Interviewer: The target is a DUF1877 domain-containing protein from Streptomycetaceae: MAVTQQLARISAQYLASCRQSADASPDADPLWDPPSADVLDLDWAPSLLERVCELGGLDDVHRHALRQALDGDTAIDLAFLNTHPHAIGPFGPDPTALSPAQVARVAELLGQIDFPALLAALPPDEAQAASLIGNGANKIVGGPKTYLVKHFNAMREFYRGASQRQLLVVLWWD

The starting design is a 65-residue minibinder: GISPGKLRRLLRRLANFEKKERKIREYVRASAENKEELPPEFVEEARLVRERFRAFLRYFPRQLQ

Predicted starting complex, target first:
Amino acid sequence: MAVTQQLARISAQYLASCRQSADASPDADPLWDPPSADVLDLDWAPSLLERVCELGGLDDVHRHALRQALDGDTAIDLAFLNTHPHAIGPFGPDPTALSPAQVARVAELLGQIDFPALLAALPPDEAQAASLIGNGANKIVGGPKTYLVKHFNAMREFYRGASQRQLLVVLWWD
Amino acid sequence: GISPGKLRRLLRRLANFEKKERKIREYVRASAENKEELPPEFVEEARLVRERFRAFLRYFPRQLQ
Repeated sequence: MAVTQQLARISAQYLASCRQSADASPDADPLWDPPSADVLDLDWAPSLLERVCELGGLDDVHRHALRQALDGDTAIDLAFLNTHPHAIGPFGPDPTALSPAQVARVAELLGQIDFPALLAALPPDEAQAASLIGNGANKIVGGPKTYLVKHFNAMREFYRGASQRQLLVVLWWD
Repeated sequence: GISPGKLRRLLRRLANFEKKERKIREYVRASAENKEELPPEFVEEARLVRERFRAFLRYFPRQLQ
């Protein structure tokens, strides 16, 4: 994968101000600049996380929550964030989002996933585990298991923090 | 003129493009070491990153005027 999954947790007010800035600006600049503590780089982990959960037999309710956490929802029109020359994710589709209510539900369900147990269902041999995961898992230095635990934990904590602050999450590829 | 905030965001965008170029080179190097062909989706993503980077390099100097 050449592009990486990015997440930002922001207030509805901040998002509305970005939309207003883009509407008022001659070059459609949303002035998008969320604090770095509220941005998460999931790198190439999303497809690998989904595959591990699939291989481990995670149930449909939790798999759906994971997919929401990684893909977002198109219900909120965010095309204004992806307008040249100020596009935040010019390498993929327009950004998606999860509302505060969706974020809260996703955060709850992610907290119920025992990701280490799902990894333990994979072969103990790292090369064999990487082969089952696919999607470039064999190119991860140090093996996919440590990489994926790190990113799953970061994502879970990111969503928990967003839920506690009643924030939206915006998702894009960069 | 350019505002300091806009300059900061543009410099961050430049740094992001340079990071992506480095990640592309690392992926290609790892694939060659493993004697693996590059996946078609990676090739297309890499092409798009480089296309956007060239467009950004044309856009960025104009903002400094």

Where do they meet?

Designer: The binder's first helix runs past the target's acidic Asp29, Asp33, Asp41, Asp43 and Asp174, and on toward Trp44, Asn138 and Lys139. Its second helix lies against the target's first three residues and the loop carrying Phe91. These structures and all the binding changes are computed predictions, not measurements.

Interviewer: With that design as the baseline, how does leucine in place of Tyr27 look for binding?

Designer: Unremarkable, with predicted binding about unchanged, so the baseline stays. In the first helix, tyrosine rests against the target's Trp44 and Lys139, while leucine keeps only Trp44. Binder Ala30 also leaves target Lys139, and binder Phe17 leaves target Phe91, at little apparent cost.

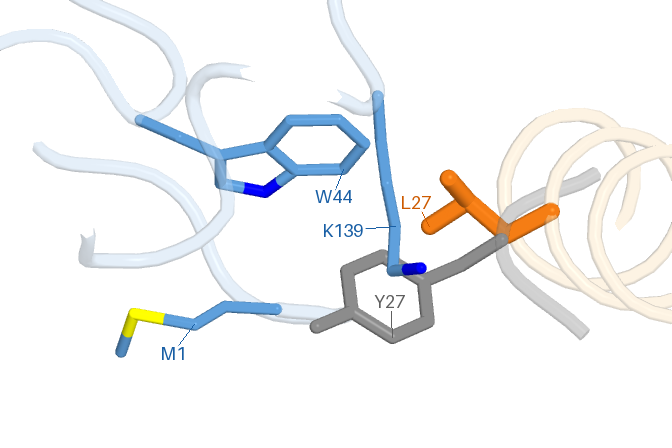
Leucine (orange) in place of Tyr27 (gray), with target Met1, Trp44 and Lys139 in blue. Here and below, any dashes link polar atoms that lie close in one sampled model; the text goes by what most predictions agree on, which may be fewer bonds.

Interviewer: What do glutamate in place of Lys20 and glutamine in place of Glu36 together do to affinity?

Designer: They lower predicted affinity sharply. In the baseline, Lys20 hydrogen-bonds to target Thr4 and Asp174, while Glu36, in the binder's loop, engages target Asn138 and Lys139. The variant cannot be placed reliably. An acid near Asp174 may be repelled, and glutamine cannot keep the salt bridge to Lys139, but neither mutation can be blamed alone.

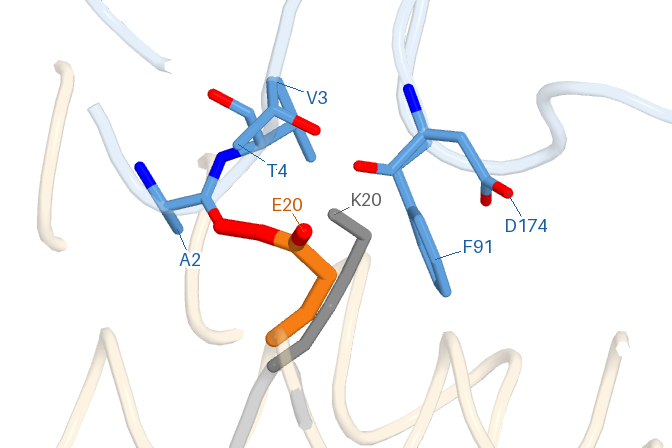
Glutamate in place of Lys20, with target Thr4, Phe91 and Asp174.

Interviewer: Does the variant with leucine in place of Lys20 hold on more tightly?

Designer: Seemingly yes, by prediction, and it becomes the baseline. This first-helix position trades its hydrogen bonds for packing against target Val3 and Phe91, still touching Asp174. That suggests a nonpolar side chain suits the spot. Binder Asn16, Lys19 and Phe42 also gain contacts with target Asp174, Thr4 and Trp44, respectively.

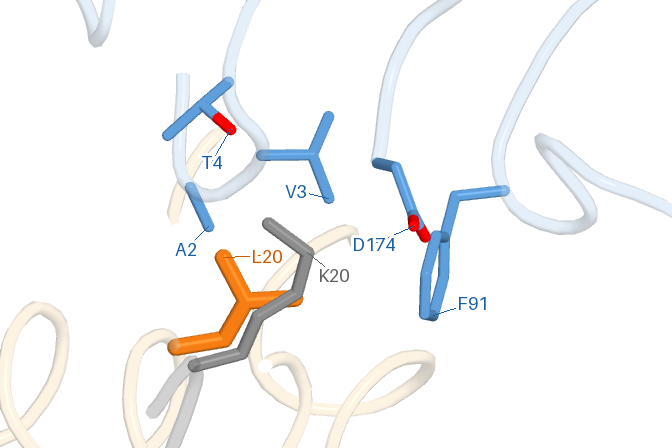
Leucine in place of Lys20, with target Val3, Phe91 and Asp174.

Interviewer: Tell me plainly whether methionine in place of Lys23 helps or harms.

Designer: It harms predicted binding badly. Lys23, in the first helix, lies along target Thr4 and Trp44 and ends in a salt bridge to Asp43. There is no trustworthy structure for the variant, but methionine offers similar length without charge, so I infer that the charge matters.

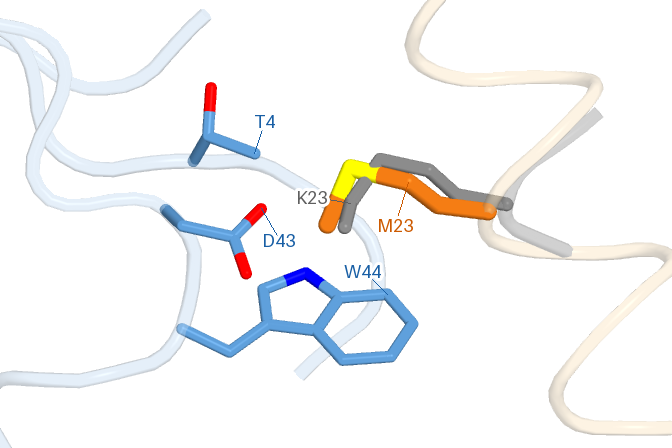
Methionine in place of Lys23, laid onto the earlier design's pose, with target Thr4, Asp43 and Trp44.

Interviewer: Is it fair to say that aspartate in place of Ala55 outperforms the baseline?

Designer: No, predicted performance is on par, and alanine stays. Neither residue at this second-helix position makes a lasting contact with the target, which may explain the indifference. Binder Phe42 loses touch with target Trp44 without an evident penalty.

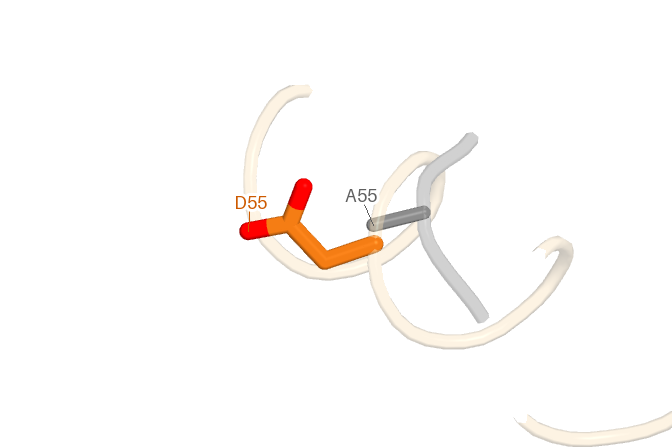
Aspartate in place of Ala55, with no target residue close enough to be drawn.

Interviewer: How does tyrosine in place of Arg9 look?

Designer: Poor; modelled binding deteriorates. Arg9, early in the first helix, pairs with target Asp29 and leans on Leu31 and Asp33. Tyrosine instead touches target His86 and hydrogen-bonds to the backbone of Pro85 and Ala87. Binder Lys6 and Arg12 gain polar contacts, while Phe42 loses target Ala2. The new bonds apparently cannot replace a positive charge beside this acidic loop.

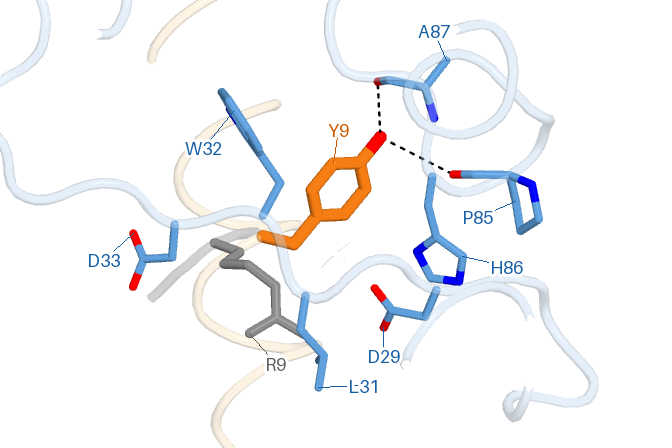
Tyrosine in place of Arg9, with target Asp29, Asp33, Pro85, His86 and Ala87.

Interviewer: What happens to affinity with asparagine in place of Arg13 and methionine in place of Val49?

Designer: It is predicted to fall steeply, and no dependable binding arrangement emerges. In the baseline, first-helix Arg13 forms a salt bridge with target Asp174, and second-helix Val49 touches target Phe91. Short, neutral asparagine cannot make that bridge, a plausible cause, though this round does not separate the two mutations.

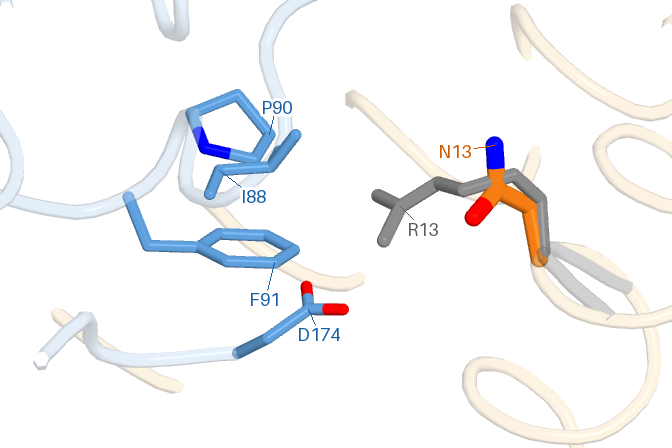
Asparagine in place of Arg13, laid onto the earlier design's pose, with target Ile88, Phe91 and Asp174.

Interviewer: Does histidine in place of Asn16 give a tighter hold?

Designer: Seemingly yes; the computed grip tightens, and histidine joins the baseline. Both residues reach from the first helix to touch target Asp174, but asparagine hydrogen-bonds to its side chain and histidine to its backbone. The ring may fit this end of the target chain better, even though binder Lys19 loses its bond to target Thr4 and binder Leu20 slips off target Val3.

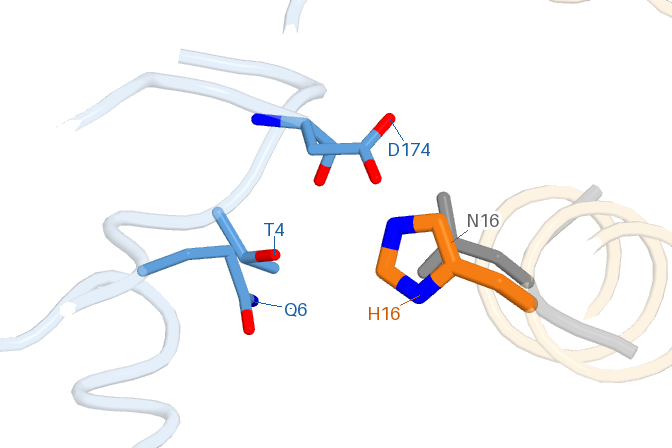
Histidine in place of Asn16, with target Thr4, Gln6 and Asp174.

Interviewer: Does arginine in place of Leu20 help or harm?

Designer: It harms, by a large predicted margin. Leucine sits against target Asp174, whereas arginine reaches Thr4 and forms salt bridges with Asp41 and Asp43. Those acids already pair with binder Lys19 and Lys23, and Lys23 now loses target Thr4. Arginine may crowd its positive neighbors, so extra salt bridges need not be a gain.

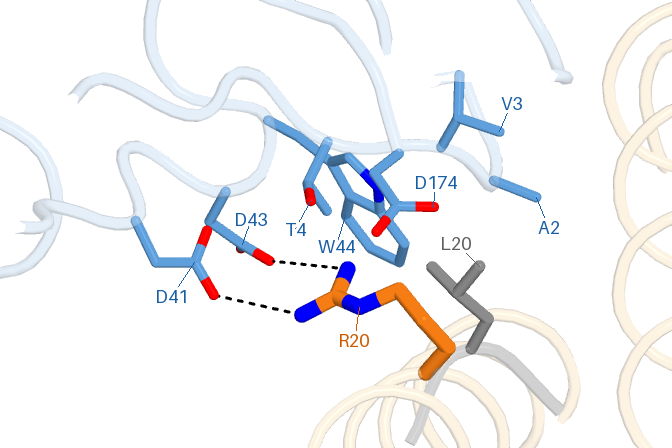
Arginine in place of Leu20, with target Thr4, Asp41, Asp43 and Asp174.

Interviewer: Would you say tyrosine in place of Arg13 outperforms the baseline?

Designer: No, it is predicted to underperform severely. Arginine's salt bridge to target Asp174 and hydrogen bond to the Ile88 backbone give way to a contact with Phe91, and the binder shifts. Its Arg9 and Arg12 take up target Asp174, with Arg9 abandoning target Asp29, Leu31 and Asp33. Arg13 thus appears to keep the helix in register.

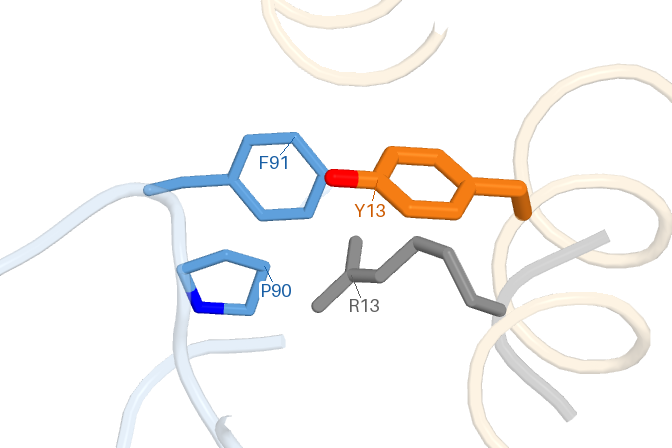
Tyrosine in place of Arg13, with the old binder laid onto the new pose, beside target Pro90 and Phe91.

Interviewer: How does histidine in place of Lys23 look for binding?

Designer: Poor; predicted binding weakens. Histidine keeps target Trp44 but loses Thr4 and the Asp43 salt bridge, and binder Phe42 comes away from target Trp44. Histidine is shorter and mostly neutral, so, like methionine, it suggests a need for positive charge within reach of Asp43.

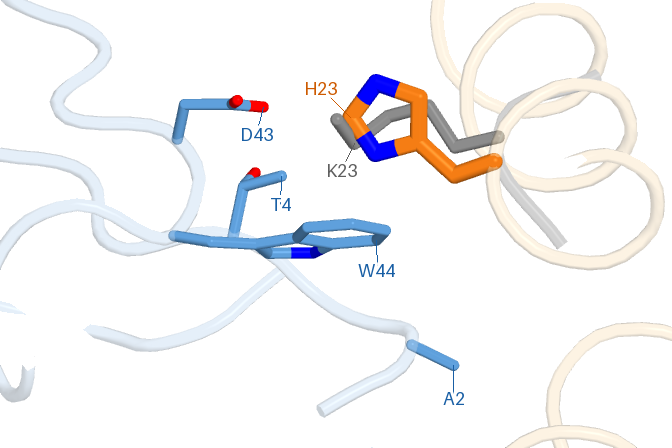
Histidine in place of Lys23, with target Thr4, Asp43 and Trp44.

Interviewer: What does valine in place of Leu20 do to affinity?

Designer: It lowers computed affinity greatly. Leucine rests against target Asp174, while valine only grazes that residue and Ala2. Binder His16 gains a hydrogen bond to target Asp174, evidently not enough to compensate. Being nonpolar seems insufficient here when the side chain is a carbon shorter.

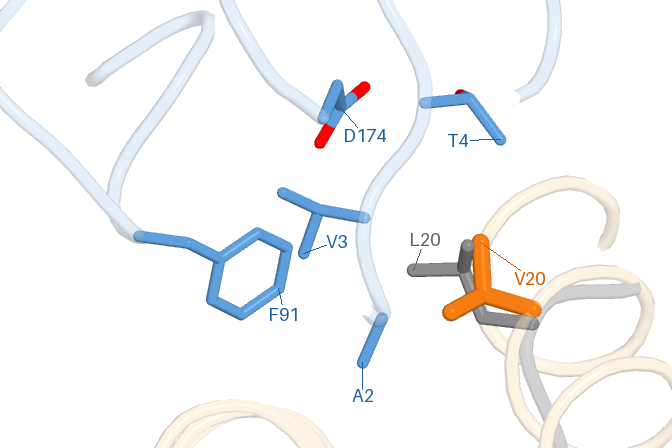
Valine in place of Leu20, with target Ala2, Val3, Phe91 and Asp174.

Interviewer: Does the binder hold on more tightly with tyrosine in place of Val49?

Designer: Seemingly not; its modelled grip loosens. Tyrosine keeps valine's contact with target Phe91 and adds Val3. Binder Leu20 and Arg52 pick up target Val3 and Pro90, respectively, but Leu20 loses target Asp174 and binder Ile24 loses target Ala2. The bulky ring may disturb how the first helix sits.

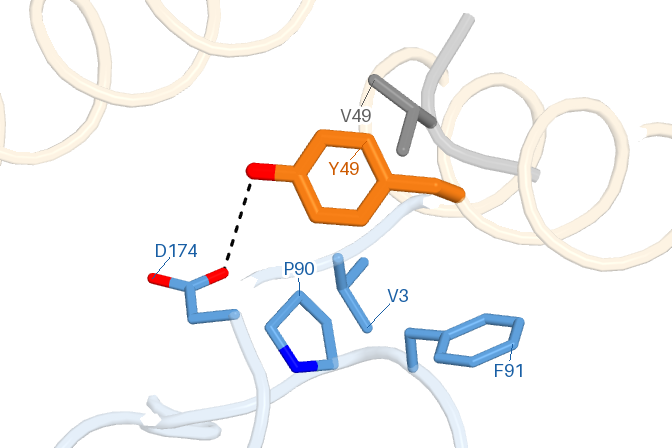
Tyrosine in place of Val49, with target Val3, Pro90, Phe91 and Asp174.

Interviewer: Tell me plainly whether glutamine in place of Asn34, with methionine in place of Glu45, helps or harms.

Designer: The pair helps predicted binding, and both enter the baseline. At the end of the first helix, Asn34 only brushes target Asn138 and Lys139, while the longer glutamine hydrogen-bonds to both. In the second helix, methionine gives up glutamate's bond to the target's Ala2 backbone but extends its packing from Met1 and Ala2 to Val3 and Phe91. Binder Leu20 also regains target Val3. Either mutation, or both, could supply the benefit.

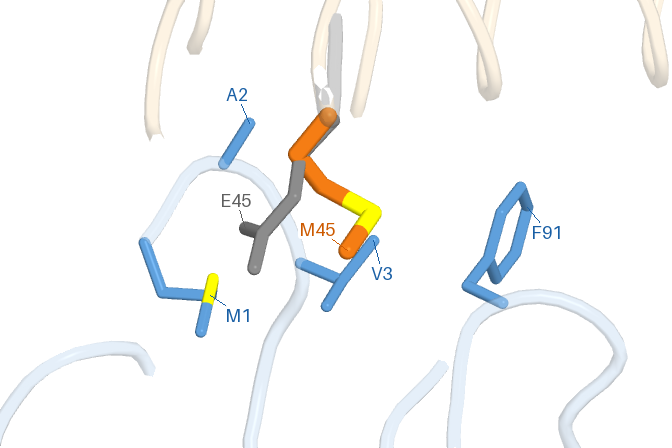
Methionine in place of Glu45, with target Met1, Ala2, Val3 and Phe91.

Interviewer: Is it accurate to say histidine in place of Lys19 outperforms that baseline?

Designer: No, expected binding is on par, and lysine stays. This first-helix position loses its salt bridge to target Asp41, and histidine finds no consistent partner. That bridge seems dispensable, though the contacts do not explain why.

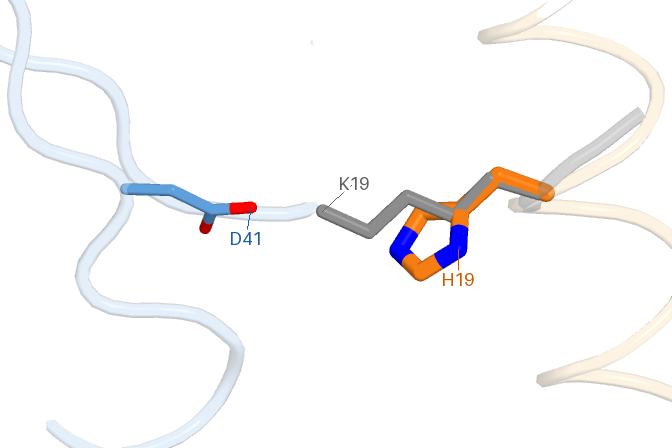
Histidine in place of Lys19, with target Asp41.

Interviewer: How does valine in place of Tyr27 look?

Designer: Poor; binding is predicted to deteriorate. Like leucine earlier, valine keeps target Trp44 while it and binder Ala30 lose target Lys139. This time, binder Gln34 and Glu36 each also lose a hydrogen bond to target Asn138. Valine, smaller and less suited to helices, may support this region less well, although the two rounds have different baselines.

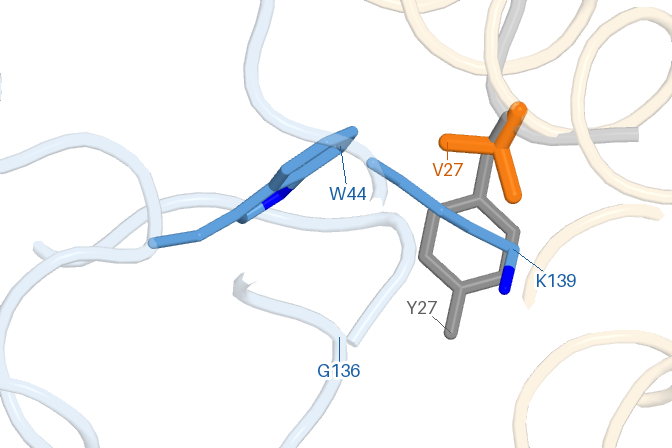
Valine in place of Tyr27, with target Trp44, Gly136 and Lys139.

Interviewer: What does tyrosine in place of Leu20 do to affinity?

Designer: It lowers predicted affinity a great deal. Tyrosine retains leucine's contacts with target Val3, Phe91 and Asp174, and adds hydrogen bonds to Asp174. However, binder His16 loses its bond to that residue's backbone, and binder Phe42 parts from target Ala2 and Trp44. The ring may be too large to fit without displacing other contacts.

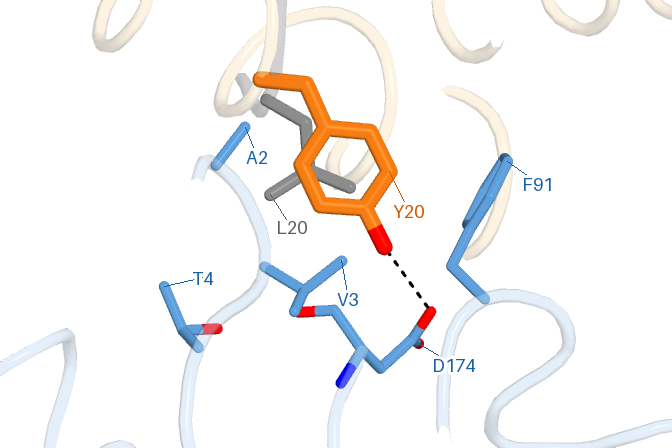
Tyrosine in place of Leu20, with target Val3, Phe91 and Asp174.

Interviewer: Which design ranks best overall?

Designer: The one carrying His16, Leu20, Gln34 and Met45. It is predicted to bind far better than the start, with a confidently modelled interface. Its sequence is: GISPGKLRRLLRRLAHFEKLERKIREYVRASAEQKEELPPEFVEMARLVRERFRAFLRYFPRQLQ

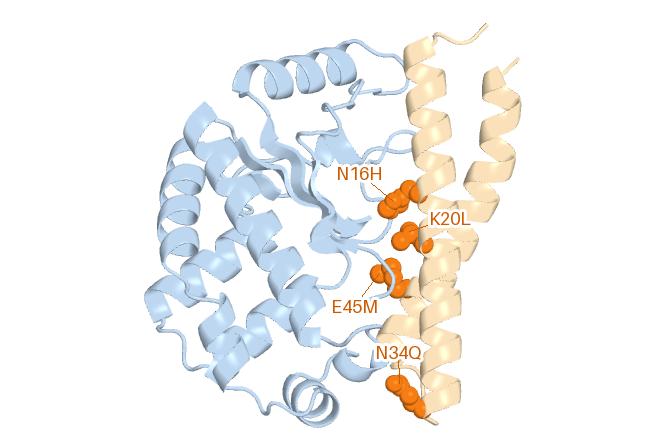
The whole final complex, with the target pale blue, the binder pale orange and side chains that differ from the start as orange spheres.

Interviewer: What does this target want from a binder?

Designer: The predictions favor long, positive side chains at particular first-helix positions: Arg9 for target Asp29, Arg13 for target Asp174 and Lys23 for target Asp43. Between them, they favor histidine at 16 and a medium-sized nonpolar leucine at 20. Binder positions 19 and 55 each tolerate the one mutation tried.

Against target Trp44, position 27 seems to need a sizeable hydrophobic residue, such as tyrosine or leucine. Binder Gln34 and Met45 are favored as a pair, one hydrogen-bonding to target Asn138 and Lys139, the other covering the target's first three residues and Phe91. Compact valine is preferred to tyrosine at 49.

The predictions argue against removing the charges at binder positions 9, 13 and 23, shrinking 27 to valine, or making 20 charged, shorter or aromatic. A new hydrogen bond or salt bridge should always be weighed against the contacts it displaces.